# Side-chain edits in a minibinder against a clostridial AraC-like protein

The starting design is a helical minibinder of 87 residues, modelled against an AraC-like DNA-binding protein from Clostridia, or possibly one domain of it. All structures and outcomes described here are computed, and none comes from an experiment.

Target sequence: MMEHTNIIKKTIDYIENNLDSQLNLDTIAKEAGYSKFHLNRMFLECVGCTIYKYIQMRRLTVAAEKLVYTKKPVIDIAYEANYSSQESFTFAFRRLYGHPPQEYRAINVYTPKFHKFELKGNLVMFYKPAVKCEVIAA

Starting binder sequence: QFNLASRQILQNFFIDFFSAIGDEEMEDDEEDFETGVRIAYRLAKKEGISADELREVVDDFAEDFELSEKGKKYLERIAKEVEKLLQ

The two are predicted to dock like this:
Amino acid sequence: MMEHTNIIKKTIDYIENNLDSQLNLDTIAKEAGYSKFHLNRMFLECVGCTIYKYIQMRRLTVAAEKLVYTKKPVIDIAYEANYSSQESFTFAFRRLYGHPPQEYRAINVYTPKFHKFELKGNLVMFYKPAVKCEVIAA
Amino acid sequence: QFNLASRQILQNFFIDFFSAIGDEEMEDDEEDFETGVRIAYRLAKKEGISADELREVVDDFAEDFELSEKGKKYLERIAKEVEKLLQ
């Protein structure tokens, strides 16, 4: 239990520090002595969504902030969110925010849809019932 | 030719697309299906990925992403359409 909490905390910290770049989950899992599949199941149990879903929702939420508070072209924001194309970014963004990116920018009101998941040492059990990932799942 | 960067670009698309779409939407939204086919095809053409190479990416993605039964069927539908367009 506490060993799994520490690994999930490290995984979240790694993700949050690397949202704008390519992530290497195999490296994190290997360093912790787990397969990527085992890490993903532990993450799902603790956080309430898969690692990939968490990453996507966090990247799109940060992108929404950039759309409102910067003048960066949408294509640049898409690539900073590590999307392969503006079209794939638009598809995912529209599904989370209900608007394509340019329309969302024009609305000019930032609403964070998915917050960083917080773990506080031995307090992870207090967060399980209120895991934010489940609120955003389509 | 088919290199690691081109493979990663297409694999990242499948990760992003299937992270965005839920199981219930896989049954009821042909617009999402057509969008998935269009983007995958455009990326494959841009990167010079053949139908055989697409199949390799699809199989690897399915193994790594742990798709539901609906997800596996939906992925296979998309893959077949993109393969047809690449031929």
């Amino acid at each position: 239990m506490m060993e799994h909490t520490n690994i999930i905390k490290k995984t979240i910290d790694y993700i949050e520090n690397n949202l704008d770049s390519q992530l290497n989950l195999d490296t994190i899992a290997k360093e912790a002595g787990y397969s990527k599949f085992h890490l993903n199941r532990m993450f799902l149990e603790c956080v309430g969504c898969t690692i990939y879903k968490y990453i996507q929702m966090r990247r799109l939420t940060v992108a929404a902030e950039k759309l409102v508070y910067t003048k960066k072209p949408v294509i640049d924001i898409a690539y900073e969110a590590n999307y392969s194309s503006q079209e794939s970014f638009t598809f995912a963004f529209r599904r989370l925010y209900g608007h394509p990116p340019q329309e969302y920018r024009a609305i000019n009101v930032y609403t964070p849809k998915f917050h960083k998941f917080e773990l506080k040492g031995n307090l992870v059990m207090f967060y399980k019932p209120a895991v934010k990932c489940e609120v955003i799942a389509a | 030719q088919f290199n690691l960067a081109s493979r990663q670009i297409l694999q990242n698309f499948f990760i992003d697309f299937f992270s965005a779409i839920g199981d219930e939407e896989m049954e009821d939204d042909e617009e999402d299906f057509e969008t998935g086919v269009r983007i995958a095809y455009r990326l494959a053409k841009k990167e010079g990925i053949s139908a055989d190479e697409l199949r390799e990416v699809v199989d690897d993605f399915a193994e790594d992403f742990e798709l539901s039964e609906k997800g596996k069927k939906y992925l296979e539908r998309i893959a077949k359409e993109v393969e047809k367009l690449l031929q």

Binder helix 1 lies across the target, with I15 against target Y52, D16 against Y83, F13 against S88, and F17 and A20 against F91. Binder helix 3 adds packing on target F91, and its R38 and R42 form salt bridges with target E87. Binder E25 and D32 pair with target R95, while the loop carrying binder F65 and E66 reaches target Y52, F37 and R41. Each variant is made from, and compared with, the best design so far, called the incumbent. All edits are to the binder.

1. R7A leaves predicted binding essentially unchanged. This helix 1 position makes no steady target contact as either arginine or alanine, so the long, charged side chain appears dispensable. The starting design remains the incumbent.

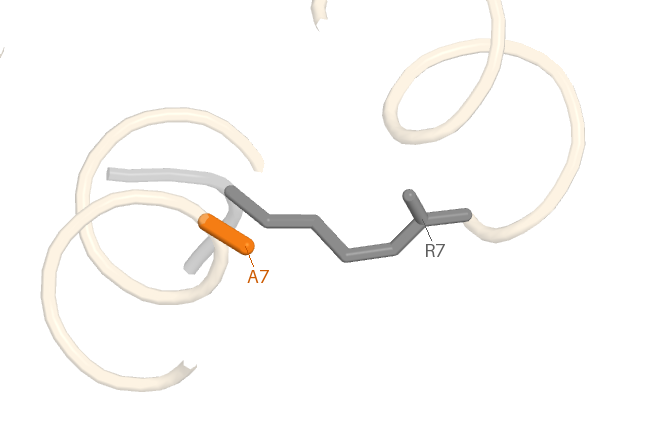
R7A, with no target residue near enough to draw; close-ups show the old side chain in gray, the new one in orange and target residues in blue. These views use one predicted model apiece and draw its polar contacts as dashes; the text counts only contacts that most of the models share.

2. S19H/R38G/D64E/E66A gives a large predicted loss. The model cannot place this variant reliably, so its contacts are unknown. The edits remove the side chains that paired with target E87 and R41, and put a bulky ring where serine fitted against target K53 and Q56. Any of these could contribute, as could the longer acid at 64 in helix 4.

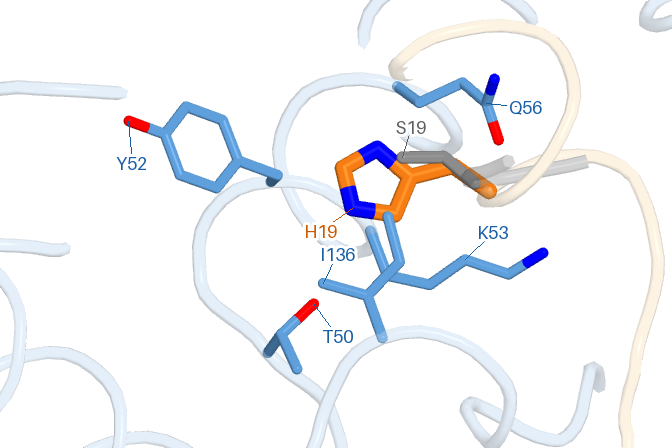
S19H with target T50, Y52, K53, Q56 and I136.

3. A20W is predicted to impair binding severely. The helix 1 alanine packs against target F91 and A92 and makes backbone hydrogen bonds with Q56 and R95. With tryptophan, no dependable arrangement of the complex emerges. The likely reason is that the helix sits too close to the target here to admit a large ring system.

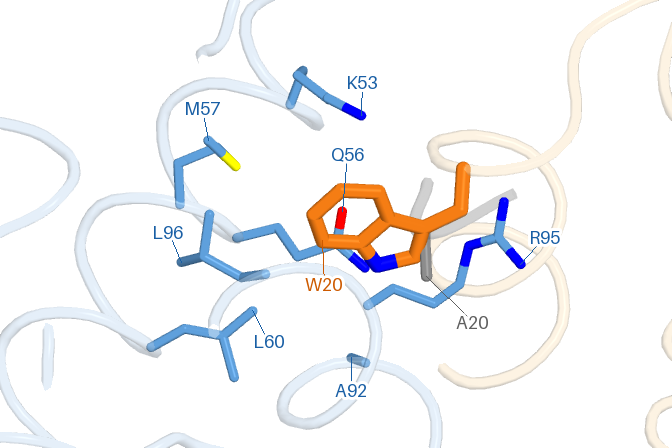
A20W with target K53, Q56, M57, L60, A92, R95 and L96.

4. With E24K, the modelled interaction is about as strong as before. Neither side chain at this helix 2 position engages the target steadily, which probably explains why a charge reversal is tolerated. The edit is not kept.

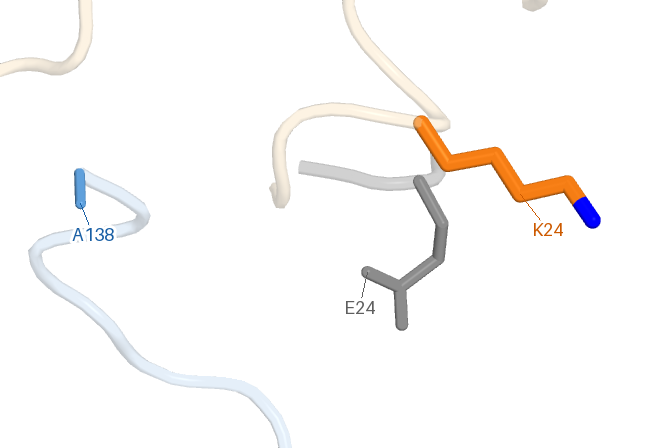
E24K with target A138.

5. Q11K yields a predicted gain and becomes the incumbent. The glutamine in helix 1 had no steady partner, and the lysine lies near target K36, a like charge that would ordinarily repel it. These contacts do not explain the improvement.

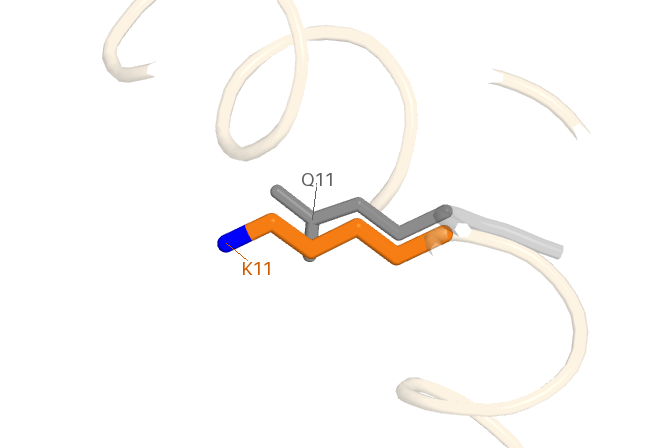
Q11K, with no target residue close enough to be shown.

6. S19N makes the modelled interaction weaker. Asparagine retains serine's backbone hydrogen bond with target K53 and its packing on Q56, and adds packing on K53 and a hydrogen bond to the backbone of Y52. Farther along helix 1, however, binder Q8 loses its contact with target Q22. The larger side chain may gain local contacts at the cost of how the whole helix sits.

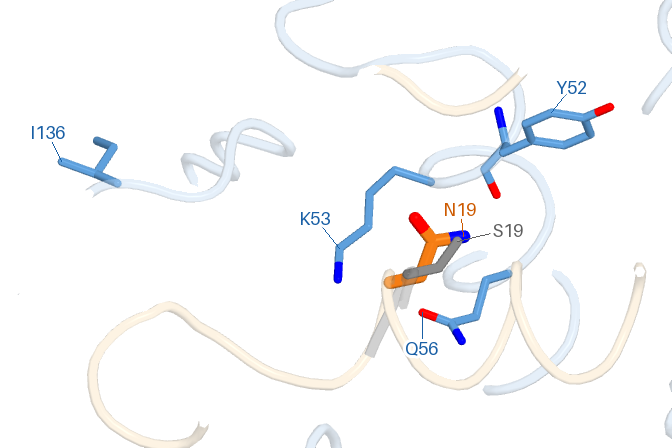
S19N with target Y52, K53, Q56 and I136.

7. For I15F/F18M/R42L/E66D, the predicted loss is large, and the binder's position becomes uncertain. In the incumbent, I15 rests on target Y52, R42 pairs with target E87, E66 lies against target F37, and F18 has no steady target contact. Crowding at Y52 and removal of the salt bridge are both plausible causes, but the edits cannot be separated.

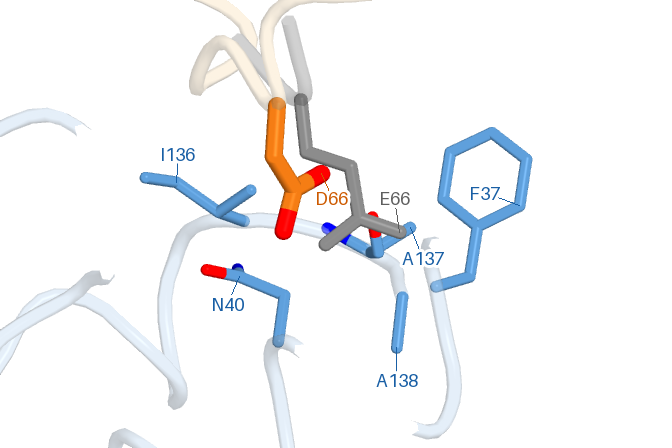
E66D with target F37, N40, I136, A137 and A138.

8. D16S/E25A/D64R/E66M is predicted to weaken binding greatly. S16 preserves the contacts with target Q56 and Y83, and M66 still packs on target F37. A25, though, only grazes target R95, and R64 replaces a salt bridge to target K36 with neighbouring positive charges. Binder Q8 and N12 also let go of target Q22. The pattern suggests a cost for removing acids that face basic target residues.

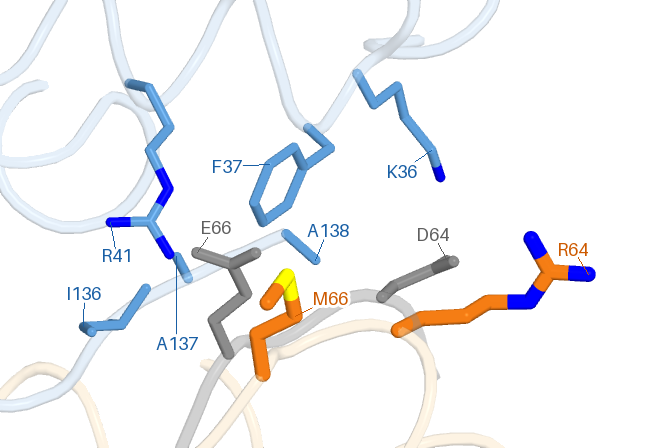
E66M and D64R with target K36, F37, R41, I136, A137 and A138.

9. Under D16N/F18Y/S19E/G22A, the modelled interaction gets much weaker. N16 keeps the aspartate's contacts, Y18 has no steady partner, and loop residue 22 loses a marginal contact with target E134. E19 packs on target Y52 and K53 instead of Q56. Binder D23 gains a salt bridge with target K53, while binder E25 loses its bridge with target R95. Enlarging residue 19 may again be unfavorable, though this variant does not isolate it.

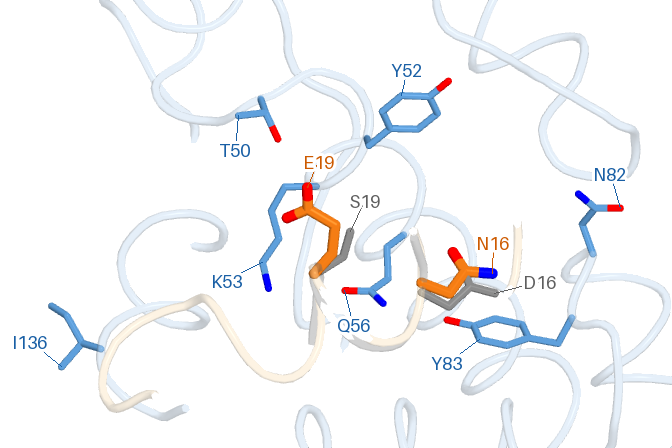
S19E and D16N with target T50, Y52, K53, Q56, N82, Y83 and I136.

10. T35I produces no appreciable change in predicted binding. Threonine and isoleucine both branch near the backbone, and both pack on target F91 from helix 3. The hydroxyl seems unnecessary and the extra hydrophobic bulk brings no evident benefit, so the incumbent stands.

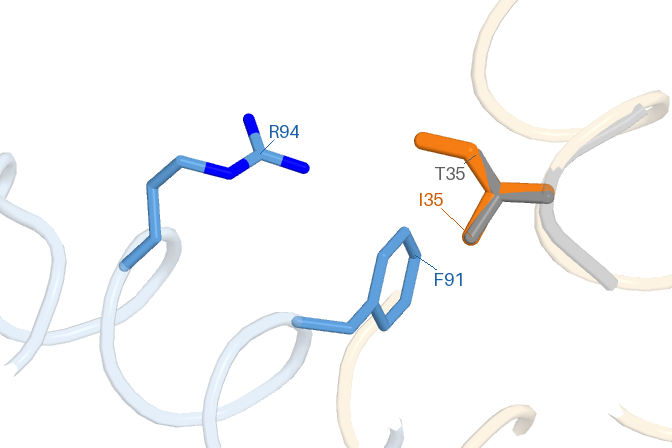
T35I with target F91 and R94.

11. L4A/D16Q/I21L/A79L is predicted to improve binding, and all its edits are carried forward. The longer Q16 keeps the contacts with target Q56 and Y83 and adds a hydrogen bond to the backbone of target N82. In the loop after helix 1, isoleucine only brushed target R95, whereas L21 packs against the ring of target F91. Positions 4 and 79, in helices 1 and 5, make no steady target contact before or after. Binder I9 loses its backbone hydrogen bond with target S84, and binder L43 its packing there. The new contacts at 16 and 21 plausibly outweigh these losses, but no single edit can be credited.

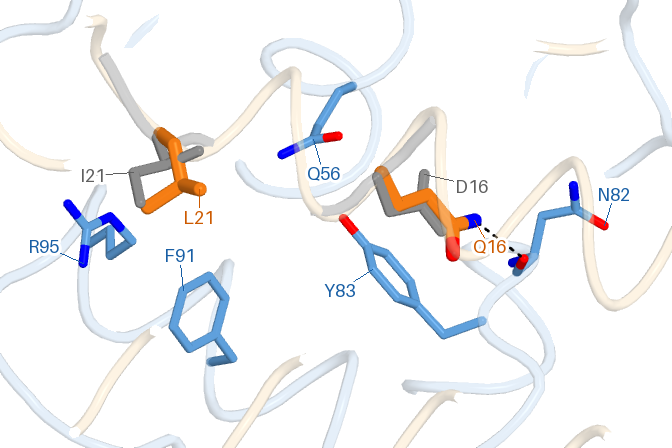
D16Q and I21L with target Q56, N82, Y83, F91 and R95.

12. F13I/F17G/I39R/E63P brings a large predicted loss, with no trustworthy placement of the binder. F13, F17 and I39 supplied hydrophobic packing on target S88, F91 and E87, and the edits shrink, remove or charge those side chains. Glycine in helix 1 and proline in helix 4 may also destabilize the fold, even though E63 had no steady target contact.

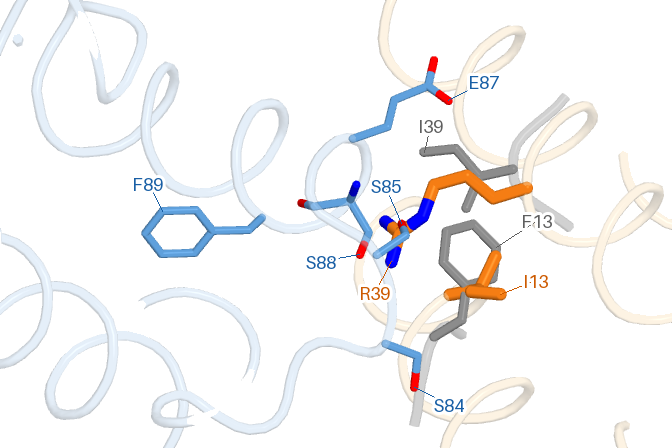
I39R and F13I, overlaid on the incumbent's pose, with target S84, S85, E87, S88 and F89.

13. Q16Y/A20S/E63G/E66D sharply impairs predicted binding, and the resulting contacts cannot be read reliably. Tyrosine replaces the amide that reached target N82, serine puts a hydroxyl into the close fit against target F91 and A92, and the shorter acid at 66 may fall short of target R41. Glycine at 63 could loosen helix 4. Their individual effects remain unknown.

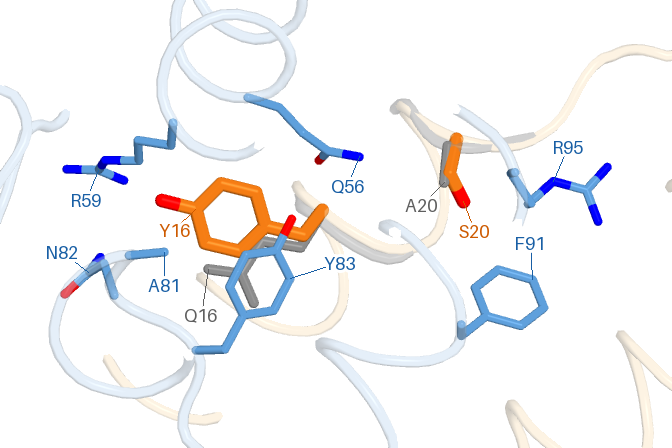
Q16Y and A20S, overlaid on the incumbent's pose, with target Q56, R59, A81, N82, Y83, F91 and R95.

14. L21T makes the modelled interaction far weaker. Threonine still touches target F91 and even adds packing and a backbone hydrogen bond with target R95, so the contacts alone do not account for the loss. A reasonable inference is that a short, polar side chain covers the aromatic ring less well than leucine does.

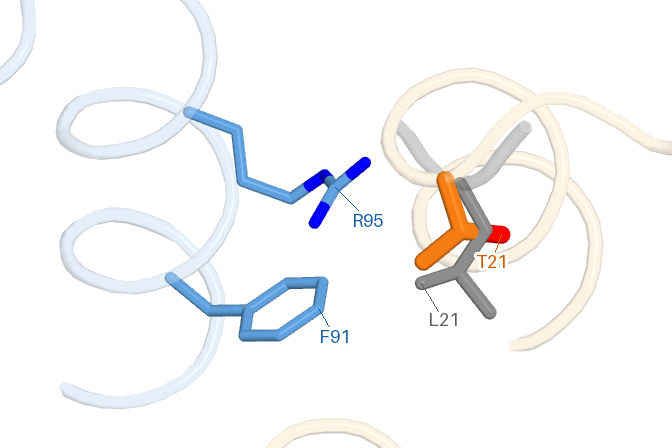
L21T with target F91 and R95.

15. The outcome of E25K/D32N/R42E/F65Y is a predicted loss. Salt bridges give way to like-charge pairs, with K25 near target R95 and E42 near target E87. N32 still packs on target F91 but holds R95 by a neutral hydrogen bond, and Y65 keeps the packing on target Y52. Poorer charge complementarity is the likeliest explanation.

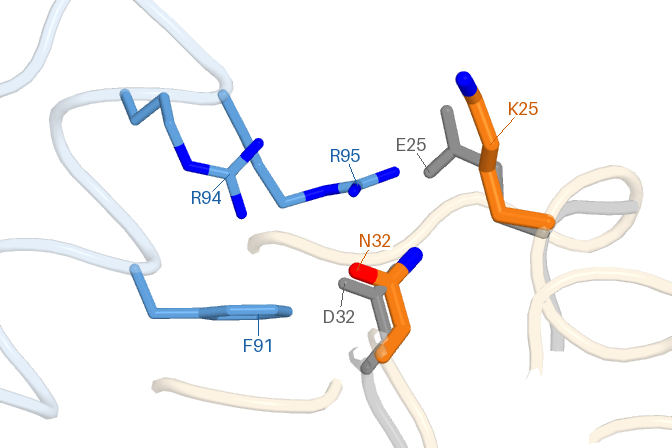
D32N and E25K with target F91, R94 and R95.

16. I9Q/N12S/Q16L/L21V is predicted to impair binding heavily, and the model finds no convincing fit. I9 had only slight contact with target S84, but N12 hydrogen-bonded to target Q22, Q16 reached target N82, and L21 covered target F91. Leucine cannot supply a side-chain hydrogen bond, and serine and valine have less reach than the residues they replace, so several effects may add together.

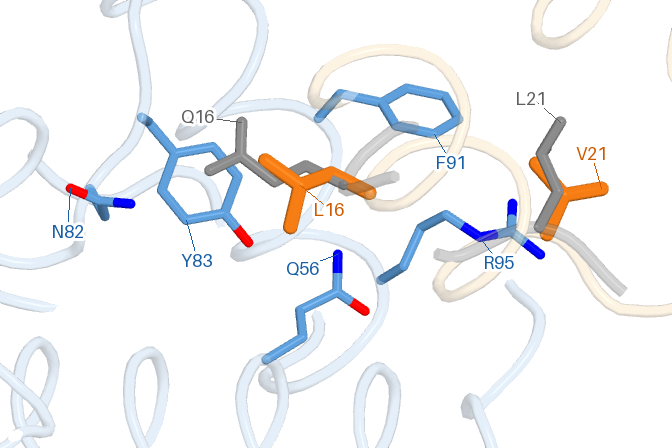
Q16L and L21V with target Q56, N82, Y83, F91 and R95.

17. D64L results in a predicted loss. Aspartate packed on target L25 and K36 and formed a salt bridge with K36. Leucine extends the packing to target F37, N40 and Y52 and makes a backbone hydrogen bond with N40. Binder D60 takes over the K36 bridge and touches F37, while binder L21 gains contact with target R95. Yet binder Q8 and N12 release target Q22, and binder S19 loses its hydrogen bond with target K53. The added packing appears to shift the binder at the expense of helix 1.

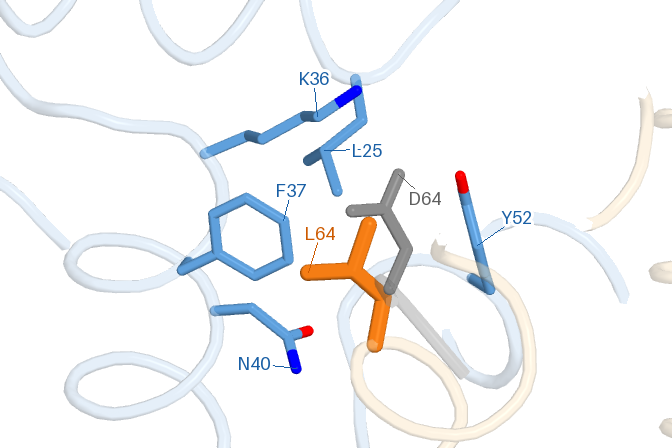
D64L, with the incumbent overlaid on the variant's pose, beside target L25, K36, F37, N40 and Y52.

The best design overall is variant 11, which carries L4A/Q11K/D16Q/I21L/A79L. Its interface is modelled with confidence, and its predicted gain over the starting design is large.

Final binder sequence: QFNAASRQILKNFFIQFFSALGDEEMEDDEEDFETGVRIAYRLAKKEGISADELREVVDDFAEDFELSEKGKKYLERILKEVEKLLQ

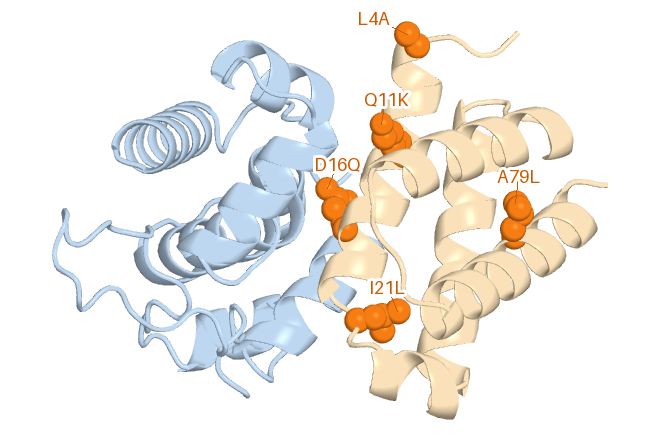
The final complex, with the target in pale blue, the binder in pale orange and side chains that differ from the start as orange spheres.

The predictions favor a binder that covers target F91 with hydrophobic side chains, including F17 and a full-sized L21, with F13 and I39 packing near target S88 and I15 and F65 on target Y52. Binder positions 19 and 20 are best kept small, as serine and alanine. Glutamine at 16 reaches the backbone of target N82, and N12 holds target Q22. Around this patch, the predictions favor opposite charges: acids at binder 25 and 32 for target R95, at 64 for K36 and at 66 for R41, and arginines at 38 and 42 for E87. Support for these charges, and for much of the packing, comes mainly from combined edits, and the favorable K11 remains unexplained. Binder positions 7, 24 and 35 tolerate the substitutions tried. The changes to avoid are bulk at 19 or 20, a short polar residue at 21, reversal of the paired charges, and added local packing that costs helix 1 its hold on the target.